# Side-chain chemistry of a minibinder against a DUF4275 family protein

A surface made largely of loops poses a mixed chemical problem: it exposes backbone groups alongside aromatic rings, prolines and charged side chains, and a binder must accommodate them together. The site considered here, on a DUF4275 family protein from Roseateles sp., combines such loops with short helical stretches. A 78-residue minibinder meets it with two helices. All structures and binding outcomes are computational estimates, and none has been measured.

Target sequence: MPRFNAWKFPEGIVVPGASVRHFTEAEAAALTAAWLAAFGTDRDGVKATGPKGYLWHVFSAGRYPCTAREDARSTYRLQSEAEYLVLLNGGRAAVATDALPLEVPLADYCVFPPNLAWTMAFTHEAPLDGPFFARHARFDELSKSNLALVRKKQAAEAAKAKGWP

Starting design: MSKKEKIHKKYIRLIKKFIKNFMEDYNKQWEKFMKELDKKGGFSKEEKKKLEKEFDEKADKRFRKELKEFKERFKKEN

Predicted complex (target, then binder):
């Protein structure tokens, strides 16, 4: 009986050389709850994730506005954030990183900035289903905050290059 | 295809191969481990569960270490 699942280690999805910060299992569960609060509520009260608990079922079930497949990938490639979270399906593992995470065709995971302004949901069923890209209901406000973080990070990098604390 | 895209595609190909090789070795070690437990005998259900958990915790640590080394080598070479 195979017991080991290599995809429970989200750092494999992180771009080589990018930063990796690990969340605890409790923190990953909290991130899953936050993700579902942002995207997981459907209009008729039906559970969005179904009995198997795949987060991307919210989108494949048509319960939240999204783009799919190559349209989603095109939007995803243009994202620029100070930090990205990678949350594995199942809610037990997550990492933070500073480069846009890779698409790995064998895994189910979500990528989003910490404030959930947007999410990409990668599926193991591509190309038949997904990936999906969606924006938070408050995208305009949240993306403005995220741009401020990017600018703050750039200023800190510039100060470091000059030797200022 | 951009240089960045070529490097990322190469990484995906190589990490899949790395994982495949690790899983093959893990399965061999697991089978050997289970055979030794059966051969010795005398373990309670709870004792077997504890030993299996310890085996998997060691595998988790080894995988994470080897994955880190793989990613460092990849970055150095690319």
């Amino acid at each position: 009986m195979p017991r080991f699942n290599a995809w429970k280690f989200p750092e494999g999805i992180v771009v080589p050389g990018a930063s990796v910060r690990h969340f605890t299992e409790a923190e990953a569960a909290a991130l899953t709850a936050a993700w579902l609060a942002a995207f997981g509520t459907d209009r008729d009260g039906v559970k969005a994730t179904g009995p198997k608990g795949y987060l991307w079922h919210v989108f494949s079930a048509g319960r939240y506005p999204c783009t799919a497949r190559e349209d989603a990938r095109s939007t995803y490639r243009l994202q620029s954030e100070a930090e990205y979270l990678v949350l594995l399906n199942g809610g037990r593992a997550a990492v933070a990183t500073d480069a846009l995470p890779l698409e790995v065709p064998l895994a189910d995971y979500c990528v989003f900035p910490p404030n959930l302004a947007w999410t990409m949901a990668f599926t193991h069923e591509a190309p038949l289903d997904g990936p999906f890209f969606a924006r938070h209901a408050r995208f305009d406000e949240l993306s403005k905050s995220n741009l401020a973080l990017v600018r703050k990070k750039q200023a800190a990098e510039a100060a470091k290059a000059k030797g200022w604390p | 295809m951009s240089k960045k895209e070529k490097i990322h595609k190469k990484y995906i190909r190589l990490i899949k191969k790395f994982i495949k090789n690790f899983m093959e070795d893990y399965n061999k070690q697991w089978e050997k481990f289970m055979k030794e437990l059966d051969k010795k005998g005398g373990f309670s259900k709870e004792e077997k569960k504890k030993l299996e958990k310890e085996f998997d915790e060691k595998a988790d640590k080894r995988f994470r270490k080897e994955l880190k080394e793989f990613k460092e080598r990849f970055k150095k070479e690319n």

Each mutant carries one substitution in the binder and is compared with the parent, the best design up to that point.

## D60->A

With D60->A, predicted binding goes down. In helix 2, D60 forms a salt bridge with target K8 and rests against target F9. Alanine gives up the bridge and touches target F4 and F9. Binder M23 and D56 also gain contacts, but these apparently do not compensate for the smaller, uncharged side chain. The starting design remains the parent.

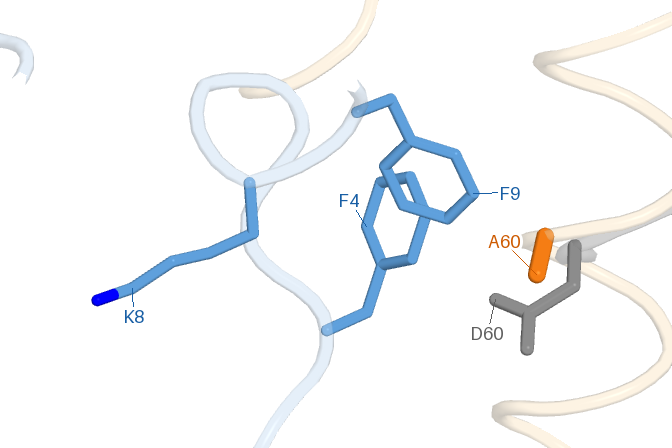
D60->A beside target F4, K8 and F9, with the old side chain in gray, the new one in orange and target residues in blue. In every panel, a dashed line is a polar contact in that particular model; the description keeps to bonds found in a majority of the models.

## M23->E

In the presence of M23->E, modelled binding appears enhanced. This helix 1 position moves its contact from target F4 to P2. Binder Y26 gains packing and a hydrogen bond with target R3, while binder A59 loses touch with F4. The benefit may come from this rearrangement around the target's N-terminus, since the glutamate forms no salt bridge itself. This mutant becomes the parent.

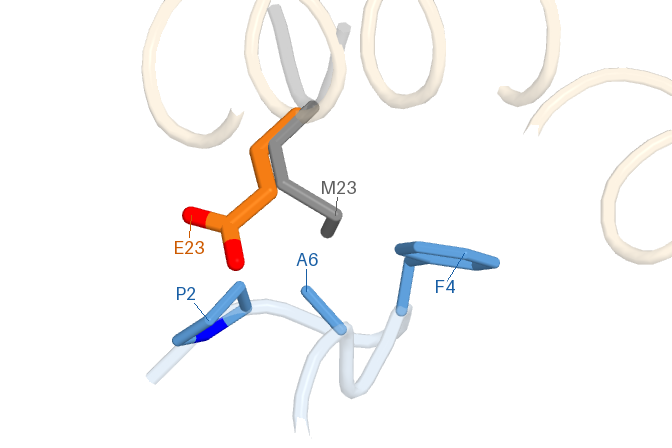
M23->E with target P2, F4 and A6.

## K75->L

In the prediction, K75->L appears neutral. The helix 2 lysine lies against target G17, and leucine reaches both G17 and P16. The added nonpolar contact brings no evident advantage, and K75 is retained.

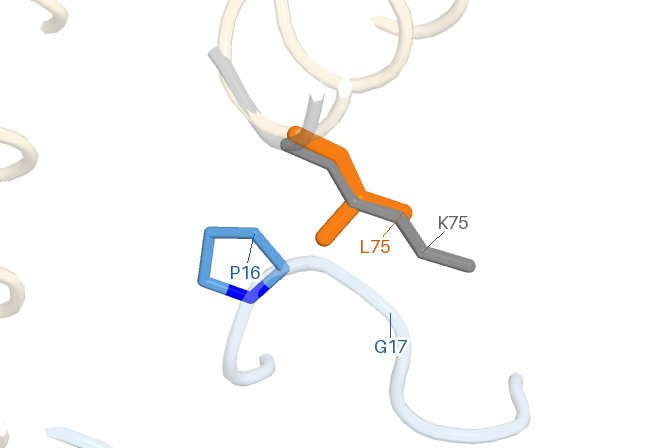
K75->L with target P16 and G17.

## F74->Y

Computed binding falls with F74->Y. Either ring, projecting from helix 2, packs against target P16, and the mutant adds a contact between binder L67 and target G12. The contacts do not explain the decline, although the hydroxyl finds no hydrogen-bond partner on the target and may be costly to desolvate. F74 stays.

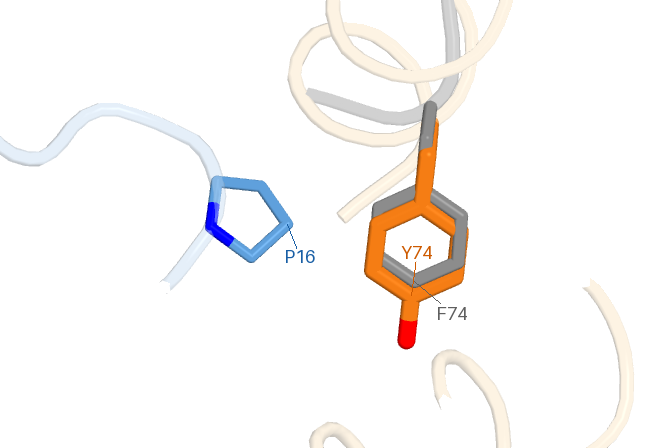
F74->Y with target P16.

## K71->Y

With K71->Y, predicted binding appears greatly diminished. From helix 2, K71 hydrogen-bonds to the backbone of target E11 and V14, a role suited to an ammonium group that can donate to several carbonyls. Tyrosine instead lies against target P16 and bonds to the backbone of G17, which binder K75 no longer touches. These new interactions seem a poor replacement for the lysine's, and the substitution is discarded.

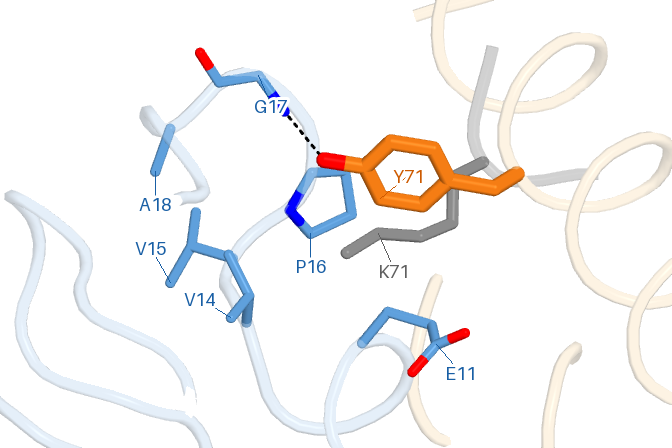
K71->Y with target E11 and the stretch from V14 to A18.

## R64->K

R64->K appears to compromise binding in the model. The helix 2 arginine lies against target F9 and forms a salt bridge with target E11. Lysine keeps the charge and the F9 contact but loses the bridge, suggesting that arginine's reach and broad guanidinium group matter. The parent keeps R64.

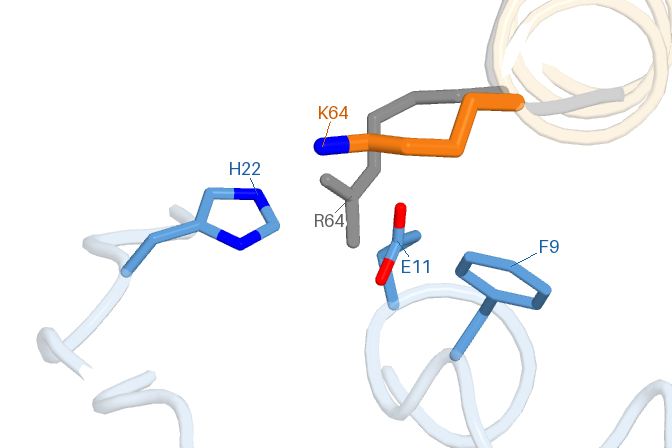
R64->K with target F9, E11 and H22.

## D60->V

Predicted binding stays about level with D60->V. Valine preserves the contact with target F9 without the bridge to K8, while binder E23 trades target P2 for a hydrogen bond to the backbone of A6. The bridge thus seems dispensable. Valine's bulk may compensate where alanine's cannot, though the two mutants have different parents. D60 is retained.

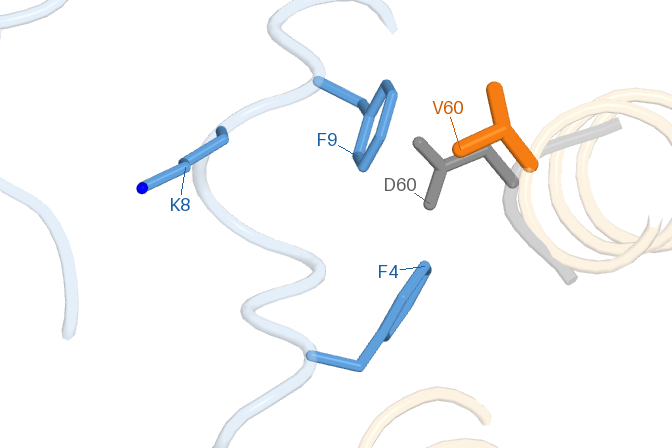
D60->V with target F4, K8 and F9.

## F74->K

In the presence of F74->K, computed binding appears weakened. The ring's contact with target P16 disappears, and lysine finds no stable partner on the target. Binder L67 again picks up target G12. Together with the tyrosine result, this suggests that P16 is best met by a wholly nonpolar side chain, and F74 remains.

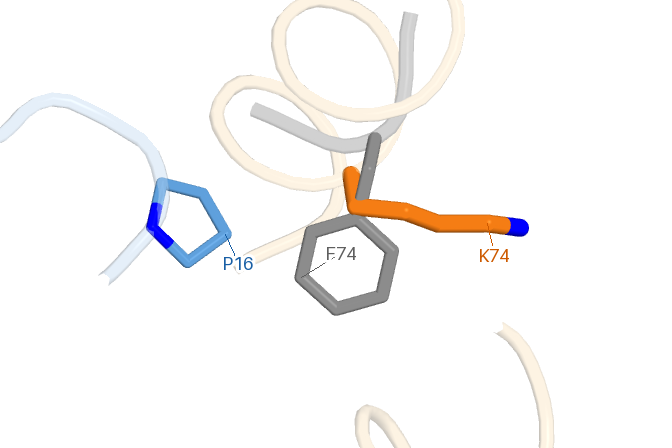
F74->K with target P16.

## H8->L

By computation, H8->L appears to impair binding. Histidine and leucine both touch target L102 from early in helix 1, so the contacts offer no explanation. A more hydrophobic residue is not necessarily favored just because it faces a leucine. The parent is unchanged.

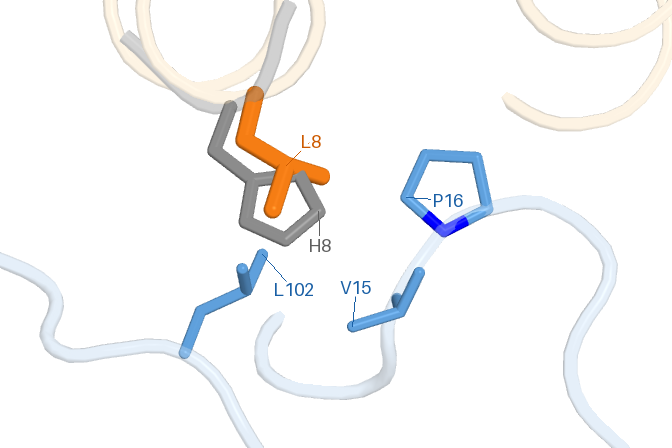
H8->L with target V15, P16 and L102.

## I19->M

Modelled binding holds roughly steady with I19->M. Both side chains pack from helix 1 against target A6 and W7. This nonpolar patch appears to accept either a branched or a flexible chain, and I19 is kept.

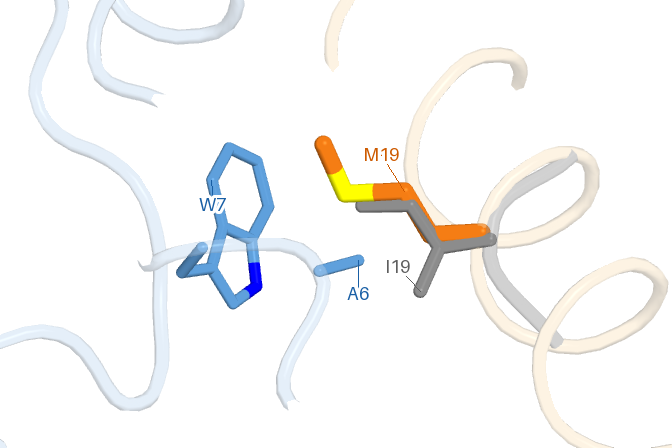
I19->M with target A6 and W7.

## K16->L

With K16->L, predicted binding appears strengthened. The helix 1 position touches target P105 before and after. A proline ring offers no partner for a charge, so leucine plausibly makes a better neighbor at a lower desolvation cost. The mutant, which also carries E23, becomes the parent.

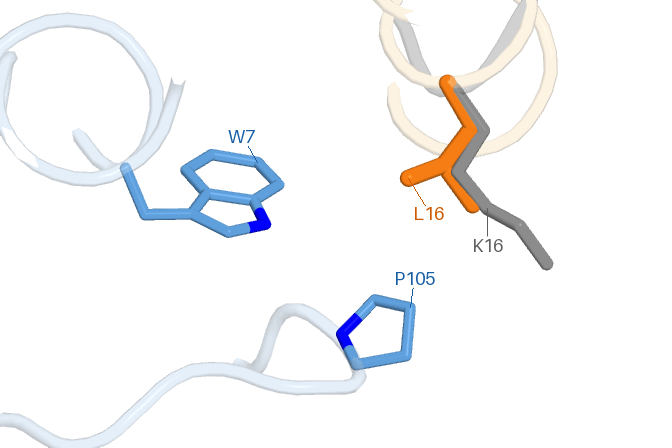
K16->L with target W7 and P105.

## I15->L

I15->L appears to make little difference to computed binding. Either isomer sits in helix 1 against target G12, whose lack of a side chain allows a close approach. Neighboring binder L16 gains a contact with target W7 without evident benefit, so I15 stays.

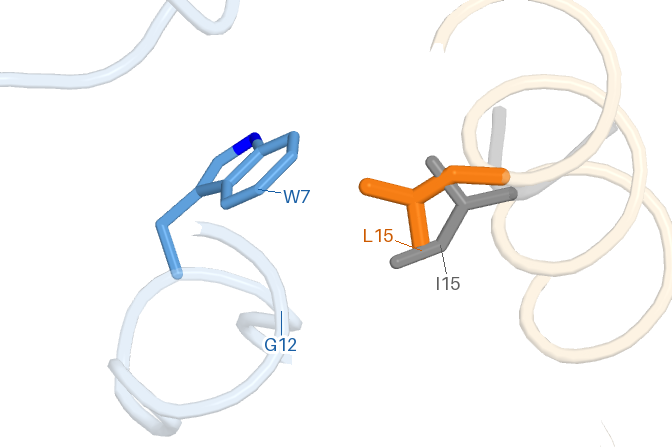
I15->L with target W7 and G12.

## R64->F

Predicted binding drops with R64->F. Phenylalanine touches target F9 and E11 but cannot pair with the carboxylate. As with lysine, packing survives while the salt bridge is lost, which supports the inference that the bridge is arginine's main advantage. R64 is retained.

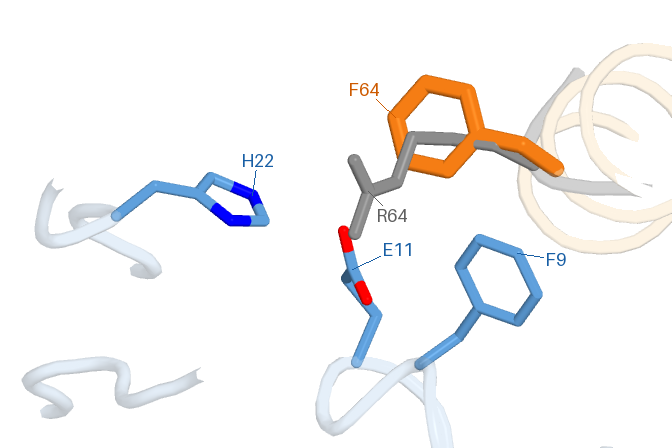
R64->F with target F9, E11 and H22.

## K71->P

In the presence of K71->P, modelled binding appears severely reduced. The mutant cannot be placed reliably on the target, so no new contacts can be assigned. Proline cannot donate the lysine's hydrogen bonds to target E11 and V14, and it may also distort helix 2. K71 stays.

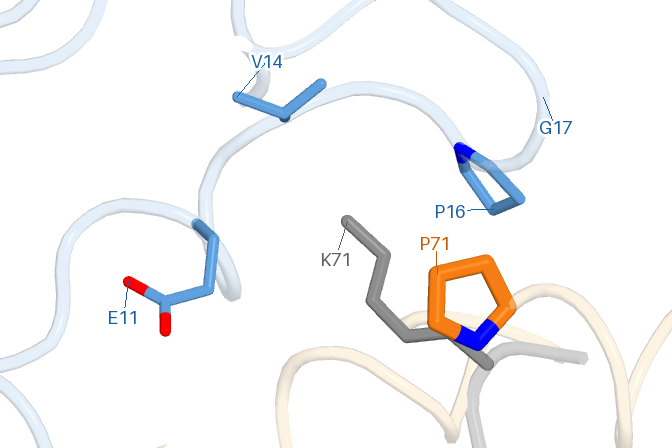
K71->P overlaid on the parent's pose, with target E11, V14, P16 and G17.

## H8->E

According to the prediction, H8->E appears to boost binding. Histidine touches target V15 and L102 in the current parent, whereas glutamate touches only L102, so the contacts do not account for the gain. Glutamate might stabilize the early turns of the lysine-rich helix 1, an electrostatic benefit that leucine cannot offer. The substitution is carried forward.

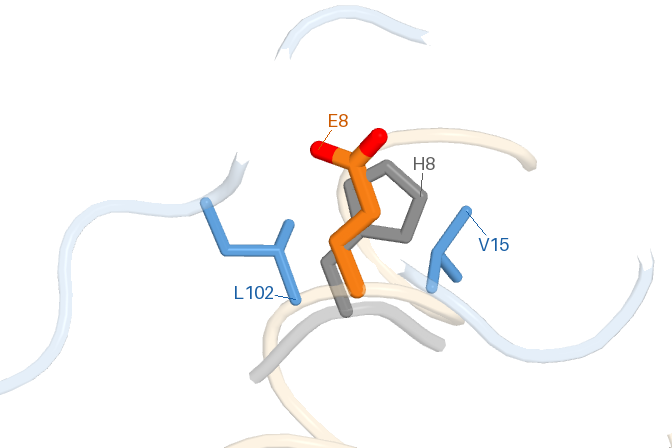
H8->E with target V15 and L102.

## The resulting design

The best design combines M23->E, K16->L and H8->E. Its interface is modelled with confidence, and it is predicted to bind far better than the starting design.

Final sequence: MSKKEKIEKKYIRLILKFIKNFEEDYNKQWEKFMKELDKKGGFSKEEKKKLEKEFDEKADKRFRKELKEFKERFKKEN

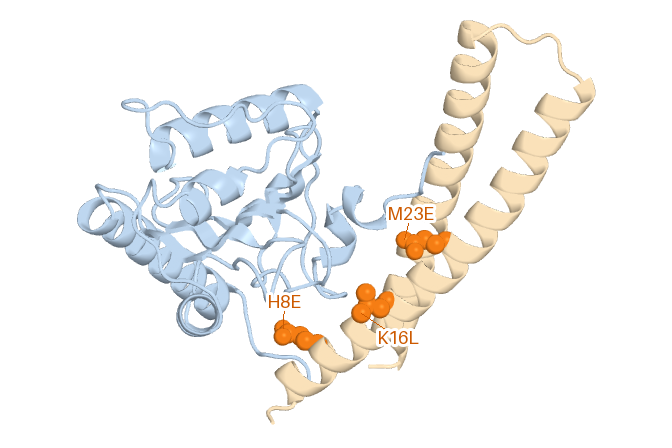
The whole final complex, with the target in pale blue, the binder in pale orange and the side chains that differ from the start as orange spheres.

## What the target favors

The predictions favor precise polar contacts from helix 2: lysine at binder position 71 for the backbone of target E11 and V14, and arginine at 64 for the E11 carboxylate. Position 60 accepts aspartate or valine beside target F9.

Around these, the models favor nonpolar packing, with binder F74 against target P16 and binder L16 against target P105. Isoleucine or leucine serves at 15, and isoleucine or methionine at 19. Binder Y11, F22, Y26 and F63 also line the interface, Y11 bonding to the backbone of target G12 and the others touching target F4, but their importance is untested. Glutamate is preferred at 8 and 23, possibly for indirect reasons, since E23 has no target contact in the final model.

The substitutions to avoid, by these predictions, are above all tyrosine or proline at 71, followed by lysine or phenylalanine at 64, tyrosine or lysine at 74, alanine at 60 and leucine at 8. Extra contacts alone, as with leucine at 75, do not ensure stronger predicted binding.